Designing a minibinder against a Xanthocytophaga DUF3846 protein

The target is a DUF3846 domain-containing protein from Xanthocytophaga.

Target sequence: MNTIQAIKIDVATQSVYIVDIPEDDTLDSFYKHINCDTVSHFNLDDYHGCYVDDEGLYRDHPGYWSLSGFRQPIAGNGIIAGADPMGNTASAKRNFIDWVKENITFYKECEEEPAITFLS

Starting binder sequence: MKIRYDPEKGKIITEPGSVEDFIESVEEILEKGLNYSPEAQKLRYRIIYNKELLKLNPENDRAKILIDKIIKLSERLMKLVDKEEKERQ

Modelled complex:
């Protein structure tokens, strides 16, 4: 079984770690890891993107997170992966998890006005 | 693939077809959802947005995400339309 290595942002444990995602079942794996049935995607750089619950602000998730330099807090888990030149999901680059760990902030509650839901 | 709504089951049914067939069948669903509540209009806008993104990304993993989301949103729209039609009767 071929897998890709993605970076999981885990709001329940407030941790960031690598997960193996089956190459032929990426979408269902995203739903399982994020605990949702629809995902939004946004780019972190020219190679990496993040998948999140498209309706996370309206669902009961154990926490929130944000990354320095990016949009308002995100509800629920996130999955970061790369994209090949054709736009297919690929493994995150070797050291990108270190950047995520250095730039992430976790929250248990969000008292700020909710960010606009991702356009989707 | 292409899709249609089965009002007896309250579900979207998928059938064989091209991406162009899918887009055409989504446009038919959007037409059926026209002129209902503001809630239905918000669903229509989400479907339209993702349909336009799909036109730019028809054959990759991003397209699979868009297709799945469009199907789920289309199902929600048609269920809402059915509910609003029953309330009109």
């Amino acid at each position: 079984m071929n897998t890709i290595q993605a970076i999981k942002i885990d709001v329940a444990t407030q941790s960031v770690y690598i997960v193996d995602i089956p190459e032929d079942d990426t979408l269902d794996s995203f739903y399982k890891h994020i605990n949702c049935d629809t995902v939004s995607h946004f780019n972190l750089d020219d190679y990496h993107g993040c998948y999140v619950d498209d309706e996370g602000l309206y669902r009961d998730h154990p926490g929130y997170w944000s990354l320095s330099g990016f949009r308002q807090p995100i509800a629920g888990n996130g999955i970061i992966a790369g994209a090949d030149p054709m736009g297919n999901t690929a493994s995150a680059k070797r050291n990108f998890i270190d950047w995520v760990k250095e730039n992430i902030t976790f929250y248990k509650e969000c008292e700020e006005e909710p960010a606009i839901t991702f356009l989707s | 693939m292409k899709i249609r709504y089965d009002p007896e089951k309250g579900k979207i049914i998928t059938e064989p077809g091209s991406v162009e067939d899918f887009i055409e069948s989504v446009e038919e669903i959007l037409e059926k959802g026209l002129n209902y509540s503001p809630e239905a209009q918000k669903l229509r806008y989400r479907i339209i947005y993702n349909k336009e993104l799909l036109k730019l990304n028809p054959e990759n993993d991003r397209a699979k995400i868009l297709i799945d989301k469009i199907i789920k949103l289309s199902e929600r729209l048609m269920k809402l339309v059915d509910k609003e039609e029953k309330e009109r009767q």

All structures and binding effects described here are computed predictions rather than measurements.

Variant 1 changes the binder's R to K at position 46, N to H at position 60 and D to I at position 68. Scoring it suggests much poorer binding than the starting design, which remains the running best. Originally, R46 in helix 2 forms salt bridges with target D54 and E55, loop residue N60 hydrogen-bonds to the target's M86 backbone, and D68 in helix 3 hydrogen-bonds to target Y31. The variant has no reliable pose, and the loss cannot be assigned to any one mutation.

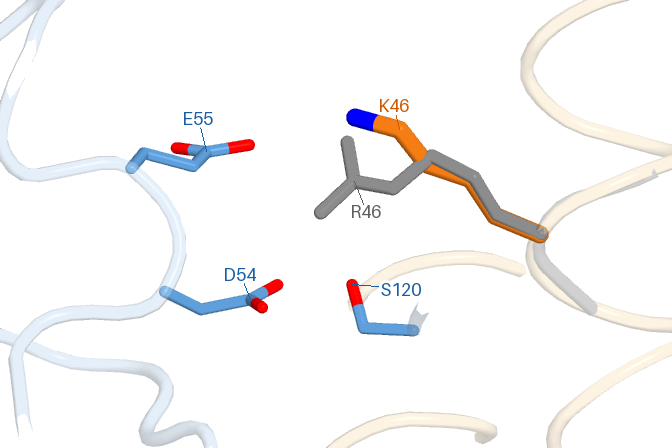
R to K at position 46, laid onto the earlier design's pose near target D54, E55 and S120, with the old side chain gray, the new one orange and target residues blue. Here and below, any dashes link polar atoms that lie close in one sampled model; the description keeps to bonds found in a majority of the models.

Variant 2 changes R to T at position 76, in helix 3. On this prediction, the mutation would make binding much weaker. R76 forms a salt bridge with E55 in a target loop. Threonine is short and neutral, so it probably cannot replace that link, and the binder no longer docks convincingly.

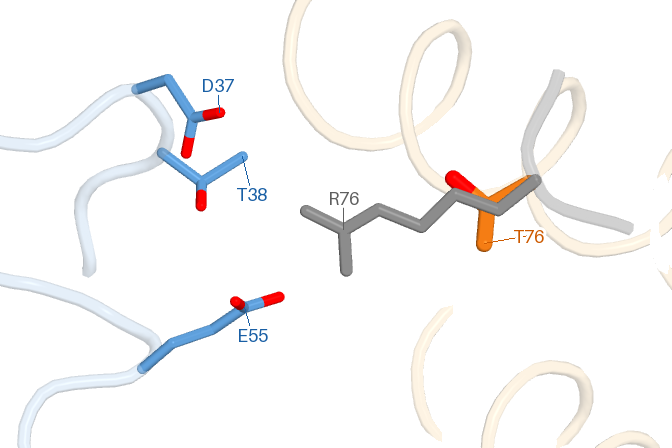
R to T at position 76, with target D37, T38 and E55.

Variant 3 changes D to S at position 68. Taken on its own, this appears to disfavor binding in the model. D68 rests against L27 and Y31 on a target helix and hydrogen-bonds to Y31. The new pose is uncertain, but serine plausibly lacks the reach and charge that make aspartate a good partner for a tyrosine hydroxyl.

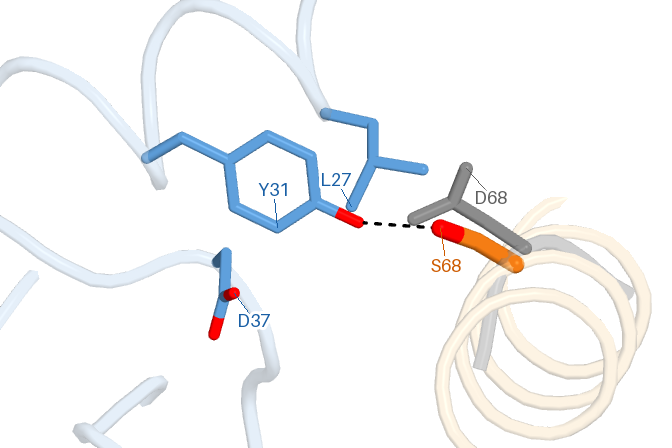
D to S at position 68, with target L27, Y31 and D37.

In variant 4, with K to R at position 69, the binder's predicted hold on the target is far weaker. K69, in helix 3, lies against target T38 and S120, hydrogen-bonds to the V39 backbone and forms a salt bridge with D54. Arginine keeps the charge but yields no dependable pose, suggesting that its broad, flat end fits poorly where lysine's compact amine sits.

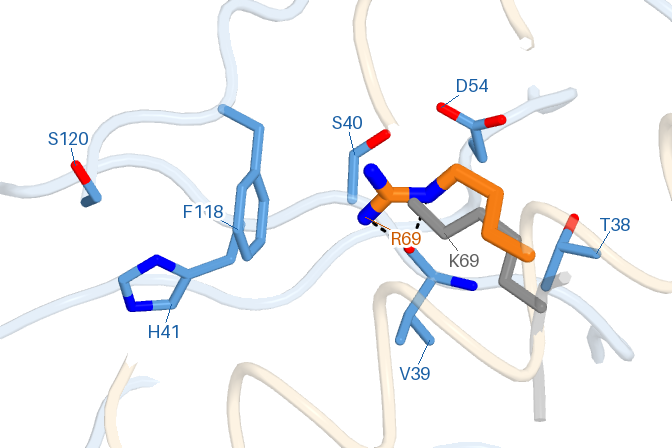
K to R at position 69, with target T38, V39, D54, S120 and their neighbors.

Variant 5 swaps in D to K at position 61, K to N at position 69 and R to L at position 76, and is expected to leave the design a much weaker binder. D61, early in helix 3, hydrogen-bonds to target N88 and T89. Its charge is reversed, while the charges that pair with target D54 and E55 are removed. Any of these could explain why no clear pose emerges.

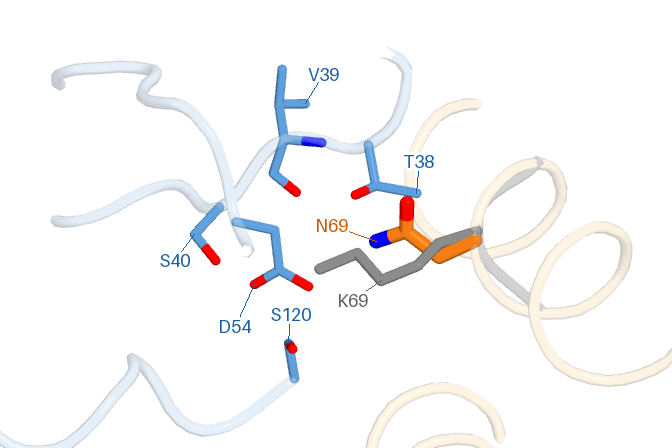
K to N at position 69, laid onto the earlier design's pose near target T38, V39, D54 and S120.

Variant 6 changes R to K at position 76, and scoring it suggests poorer binding. Lysine keeps the salt bridge with target E55, which may be why it costs less than threonine. The contacts do not explain the remaining loss, though arginine generally reaches farther and offers a carboxylate more hydrogen bonds.

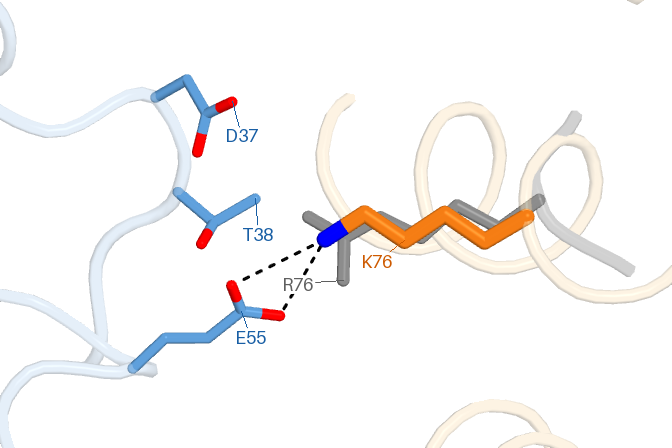
R to K at position 76, with target D37, T38 and E55.

Variant 7 changes R to Q at position 76. On this prediction, binding would be far weaker. Glutamine is fairly long and polar but cannot form the salt bridge with target E55, and the binder's placement becomes uncertain. Together with threonine and lysine, this points to a need for positive charge.

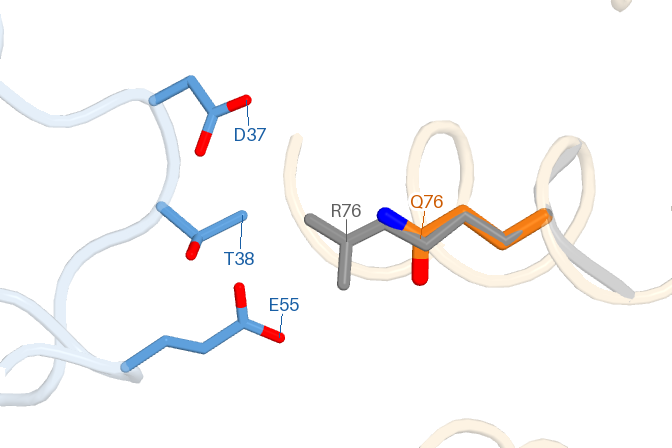
R to Q at position 76, laid onto the earlier design's pose near target D37, T38 and E55.

Variant 8 changes N to G at position 60, in the loop before helix 3. By itself, this appears to favor predicted binding, and the variant becomes the running best. N60 hydrogen-bonds to the target's M86 backbone and leans on G87, whereas glycine only grazes target M86, G87 and N88. However, the binder's neighboring D61 gains a backbone-to-backbone hydrogen bond with G87. Removing the side chain may let the two main chains meet more comfortably. Later variants carry G60.

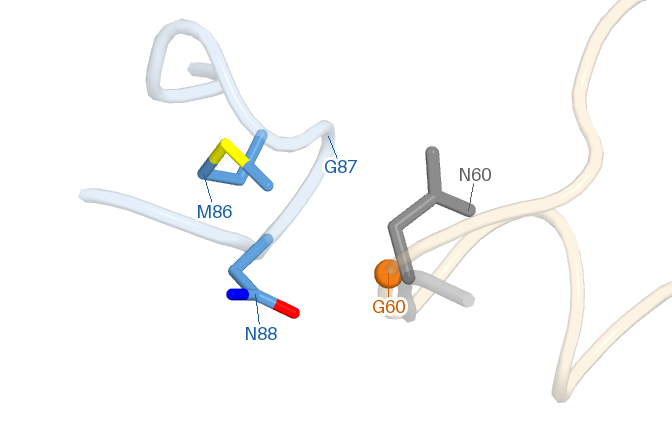
N to G at position 60, with target M86, G87 and N88.

In variant 9, with R to K at position 46, the modelled hold on the target is weaker than that of the running best. R46 forms salt bridges with target D54 and E55 and lies along E55. Lysine loses both bridges and only brushes E55, so arginine's reach and forked end seem to matter as well as its charge.

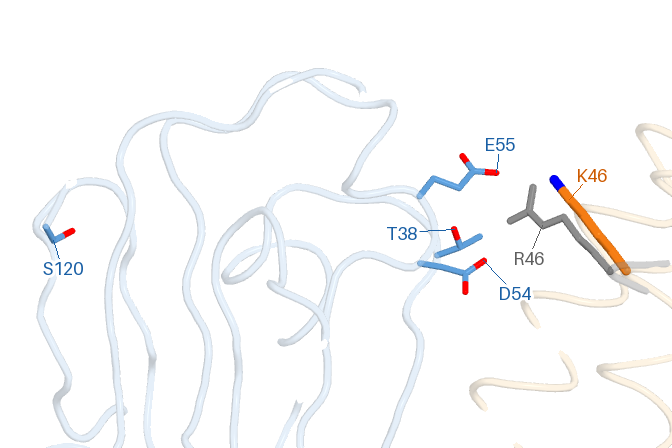
R to K at position 46, with target T38, D54, E55 and S120.

Variant 10 swaps in K to R at position 69, now alongside G60, and is expected to leave a far weaker binder. Lysine still links the target's V39 backbone and D54 while resting against T38. Arginine again gives no trustworthy pose, supporting the inference that this site selects for shape.

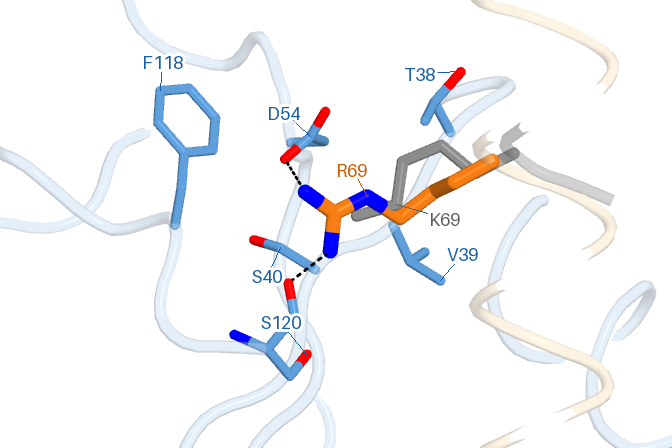
K to R at position 69, with target T38, V39, D54 and nearby residues.

Variant 11 combines E to K at position 20, K to L at position 42 and I to M at position 65. Scoring it suggests poorer binding. Binder positions 20 and 42, in helices 1 and 2, make no lasting target contact before or after. I65, in helix 3, sits on a hydrophobic patch of target L27, F30, V39 and Y51. Methionine keeps only L27 and V39, and binder K72 loses its packing against target T38. The thinner packing may contribute, but the methionine is not tested alone.

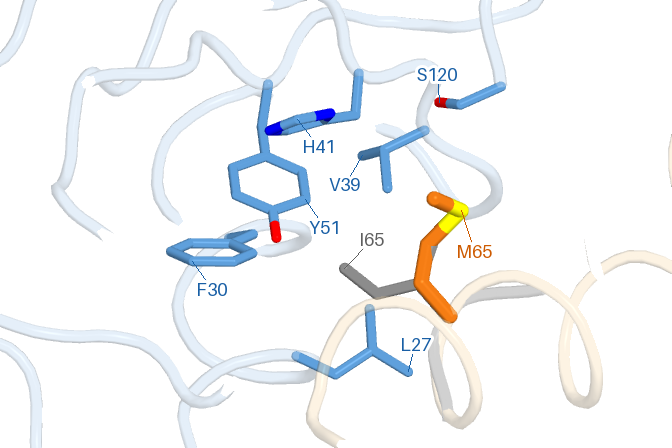
I to M at position 65, with target L27, F30, V39, Y51 and their neighbors.

Variant 12 changes R to Q at position 62, in helix 3. On this prediction, the mutation would weaken binding. Both side chains rest against H41 on a target strand, and glutamine adds a hydrogen bond to target Y51, but binder K72 no longer packs against target T38. The added polar contact seems not to repay what is lost.

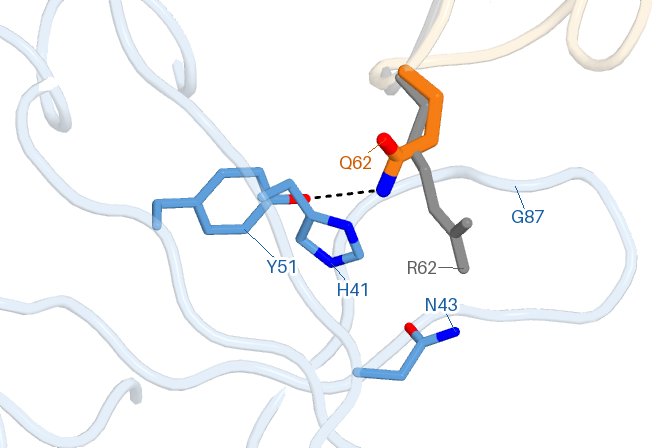
R to Q at position 62, with target H41, N43, Y51 and G87.

Variant 13 combines T to G at position 14, V to A at position 26 and E to P at position 39. Taken together, these appear roughly binding-neutral in the model, and the running best stands. The positions lie in the binder's strand 2, helix 1 and helix 2, and none touches the target consistently before or after, which fits the lack of effect.

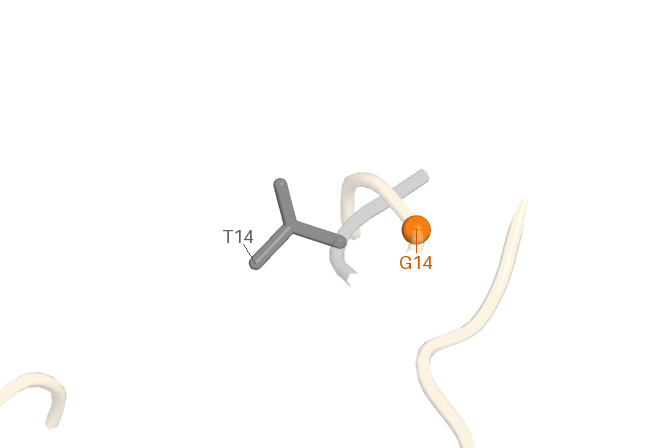
T to G at position 14, with no target residue near enough to draw.

In variant 14, with N to Y at position 35, R to V at position 62 and I to M at position 65, the predicted hold on the target is much stronger. It becomes the running best, and all three mutations carry forward. Position 35, in a binder loop, has no stable target contact either way. V62 keeps the packing against target H41 with a compact, nonpolar side chain. M65 covers target L27, V39 and Y51, retaining the Y51 contact missing in variant 11, though it does not reach F30 as isoleucine does. Binder D61 also loses a hydrogen bond to target T26. Valine and methionine may fit well together, but the contacts do not clearly explain so large a gain, and no single mutation can be credited.

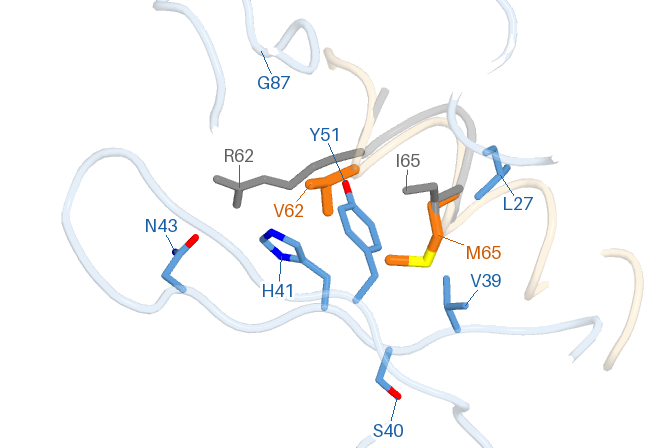
I to M at position 65 and R to V at position 62, with target L27, V39, H41, Y51 and surrounding residues.

Variant 15 swaps in G to Q at position 60, which is expected to leave a much weaker binder. Glycine just skims target M86 and G87. Glutamine adds a hydrogen bond to target N88, but binder M65 loses target Y51 and binder K72 loses target T38. A side chain here may push helix 3 out of its best position, consistent with glycine also outperforming asparagine.

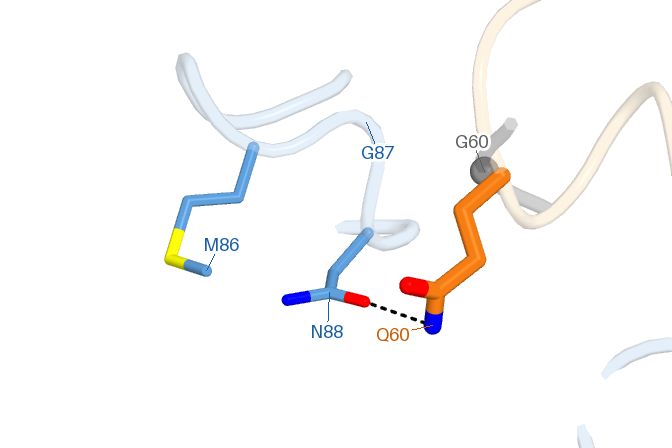
G to Q at position 60, with target M86, G87 and N88.

Variant 16 changes V to A at position 62, and scoring it suggests far poorer binding. Valine rests on target H41, while alanine makes no lasting target contact, and the backbone hydrogen bond between binder D61 and target G87 disappears. The position seems to need enough bulk to reach H41 and steady this end of the helix.

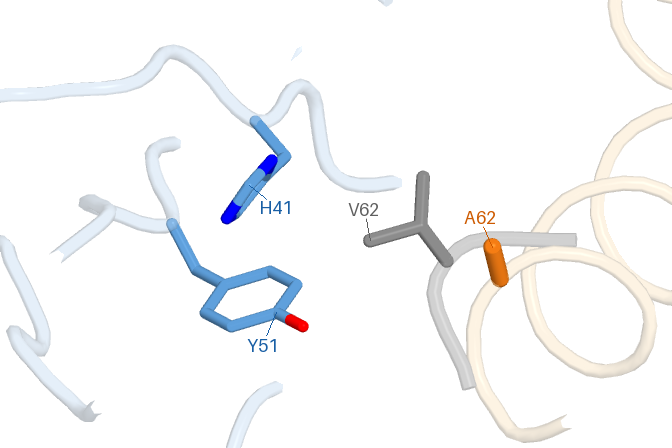
V to A at position 62, with target H41 and Y51.

Variant 17 combines R to F at position 46, D to N at position 68 and R to K at position 76. On this prediction, binding would be much weaker, and the pose is unreliable. Phenylalanine cannot replace the salt bridges to target D54 and E55, asparagine removes the charge beside target Y31, and lysine replaces an arginine that now bridges target D37 and E55. Each position has already proved sensitive, but their shares of this loss are unknown.

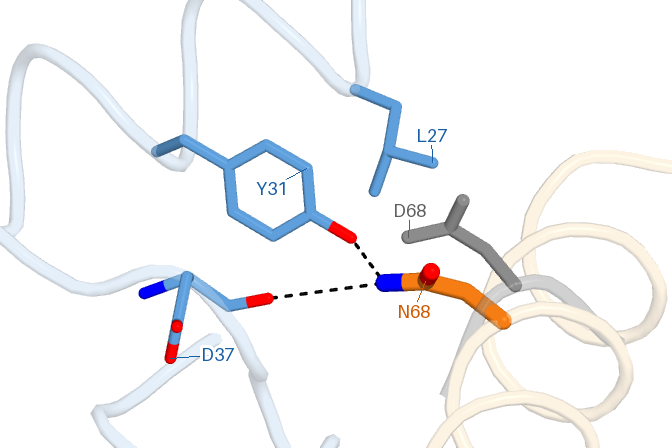
D to N at position 68, with target L27, Y31 and D37.

Variant 18 changes R to Q at position 76 in the running best. In isolation, this appears to strongly disfavor modelled binding. The salt bridges to target D37 and E55 vanish, and glutamine finds no regular partner. The pose shifts, and binder Y49 loses its packing against target S120, suggesting that R76 helps hold the whole binder in place.

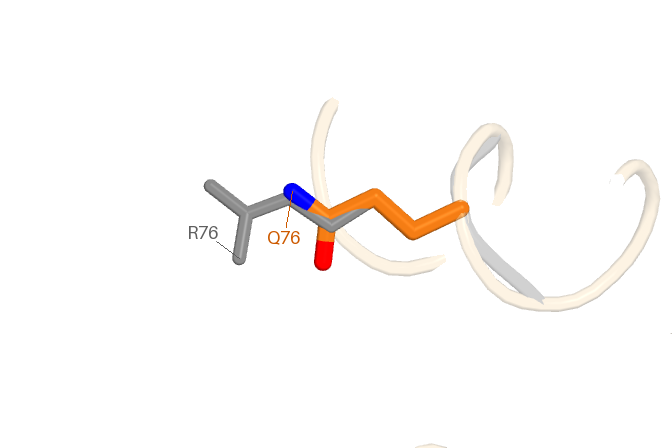
R to Q at position 76, with the old binder laid onto the new pose and no target residue near enough to draw.

The best design overall is variant 14, which has a confidently modelled interface and is predicted to bind much better than the start. It carries N to Y at position 35, N to G at position 60, R to V at position 62 and I to M at position 65.

Final binder sequence: MKIRYDPEKGKIITEPGSVEDFIESVEEILEKGLYYSPEAQKLRYRIIYNKELLKLNPEGDVAKMLIDKIIKLSERLMKLVDKEEKERQ

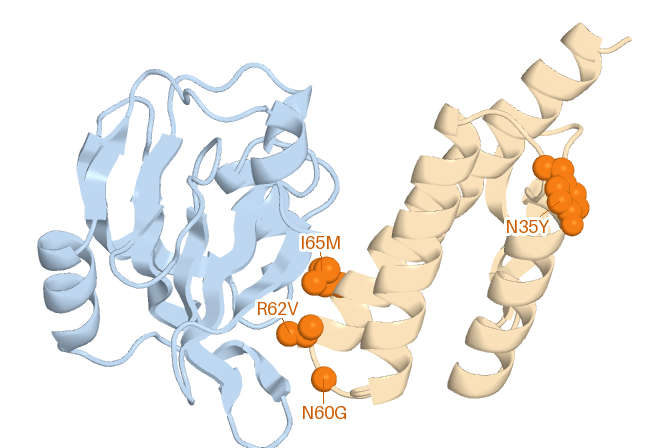
The whole final complex, with the target pale blue, the binder pale orange and side chains that differ from the start shown as orange spheres.

The predictions favor a binder that meets the target's acidic loops with specific positive side chains: arginine at 46 for D54 and E55, lysine at 69 for D54 and the V39 backbone, and arginine at 76 for D37 and E55. Along helix 3, they favor aspartate at 68 beside target Y31 and a compact nonpolar residue such as valine at 62 against target H41. The best design covers target L27, V39 and Y51 with methionine at 65, although its advantage over isoleucine is not isolated.

Glycine is preferred at 60, where it seems to help binder D61 pair with the target's G87 backbone while also hydrogen-bonding to T89. Binder Y49 against target S120 and binder K72 against target D37 and T38 complete the interface, though neither is mutated here.

The predictions argue against exchanging lysine and arginine at 46, 69 or 76, removing the charge at 76, shrinking 62 to alanine or 68 to serine, and placing a bulky side chain at 60. They also discourage adding a hydrogen bond at the expense of packing elsewhere, as glutamine does at both 60 and 62.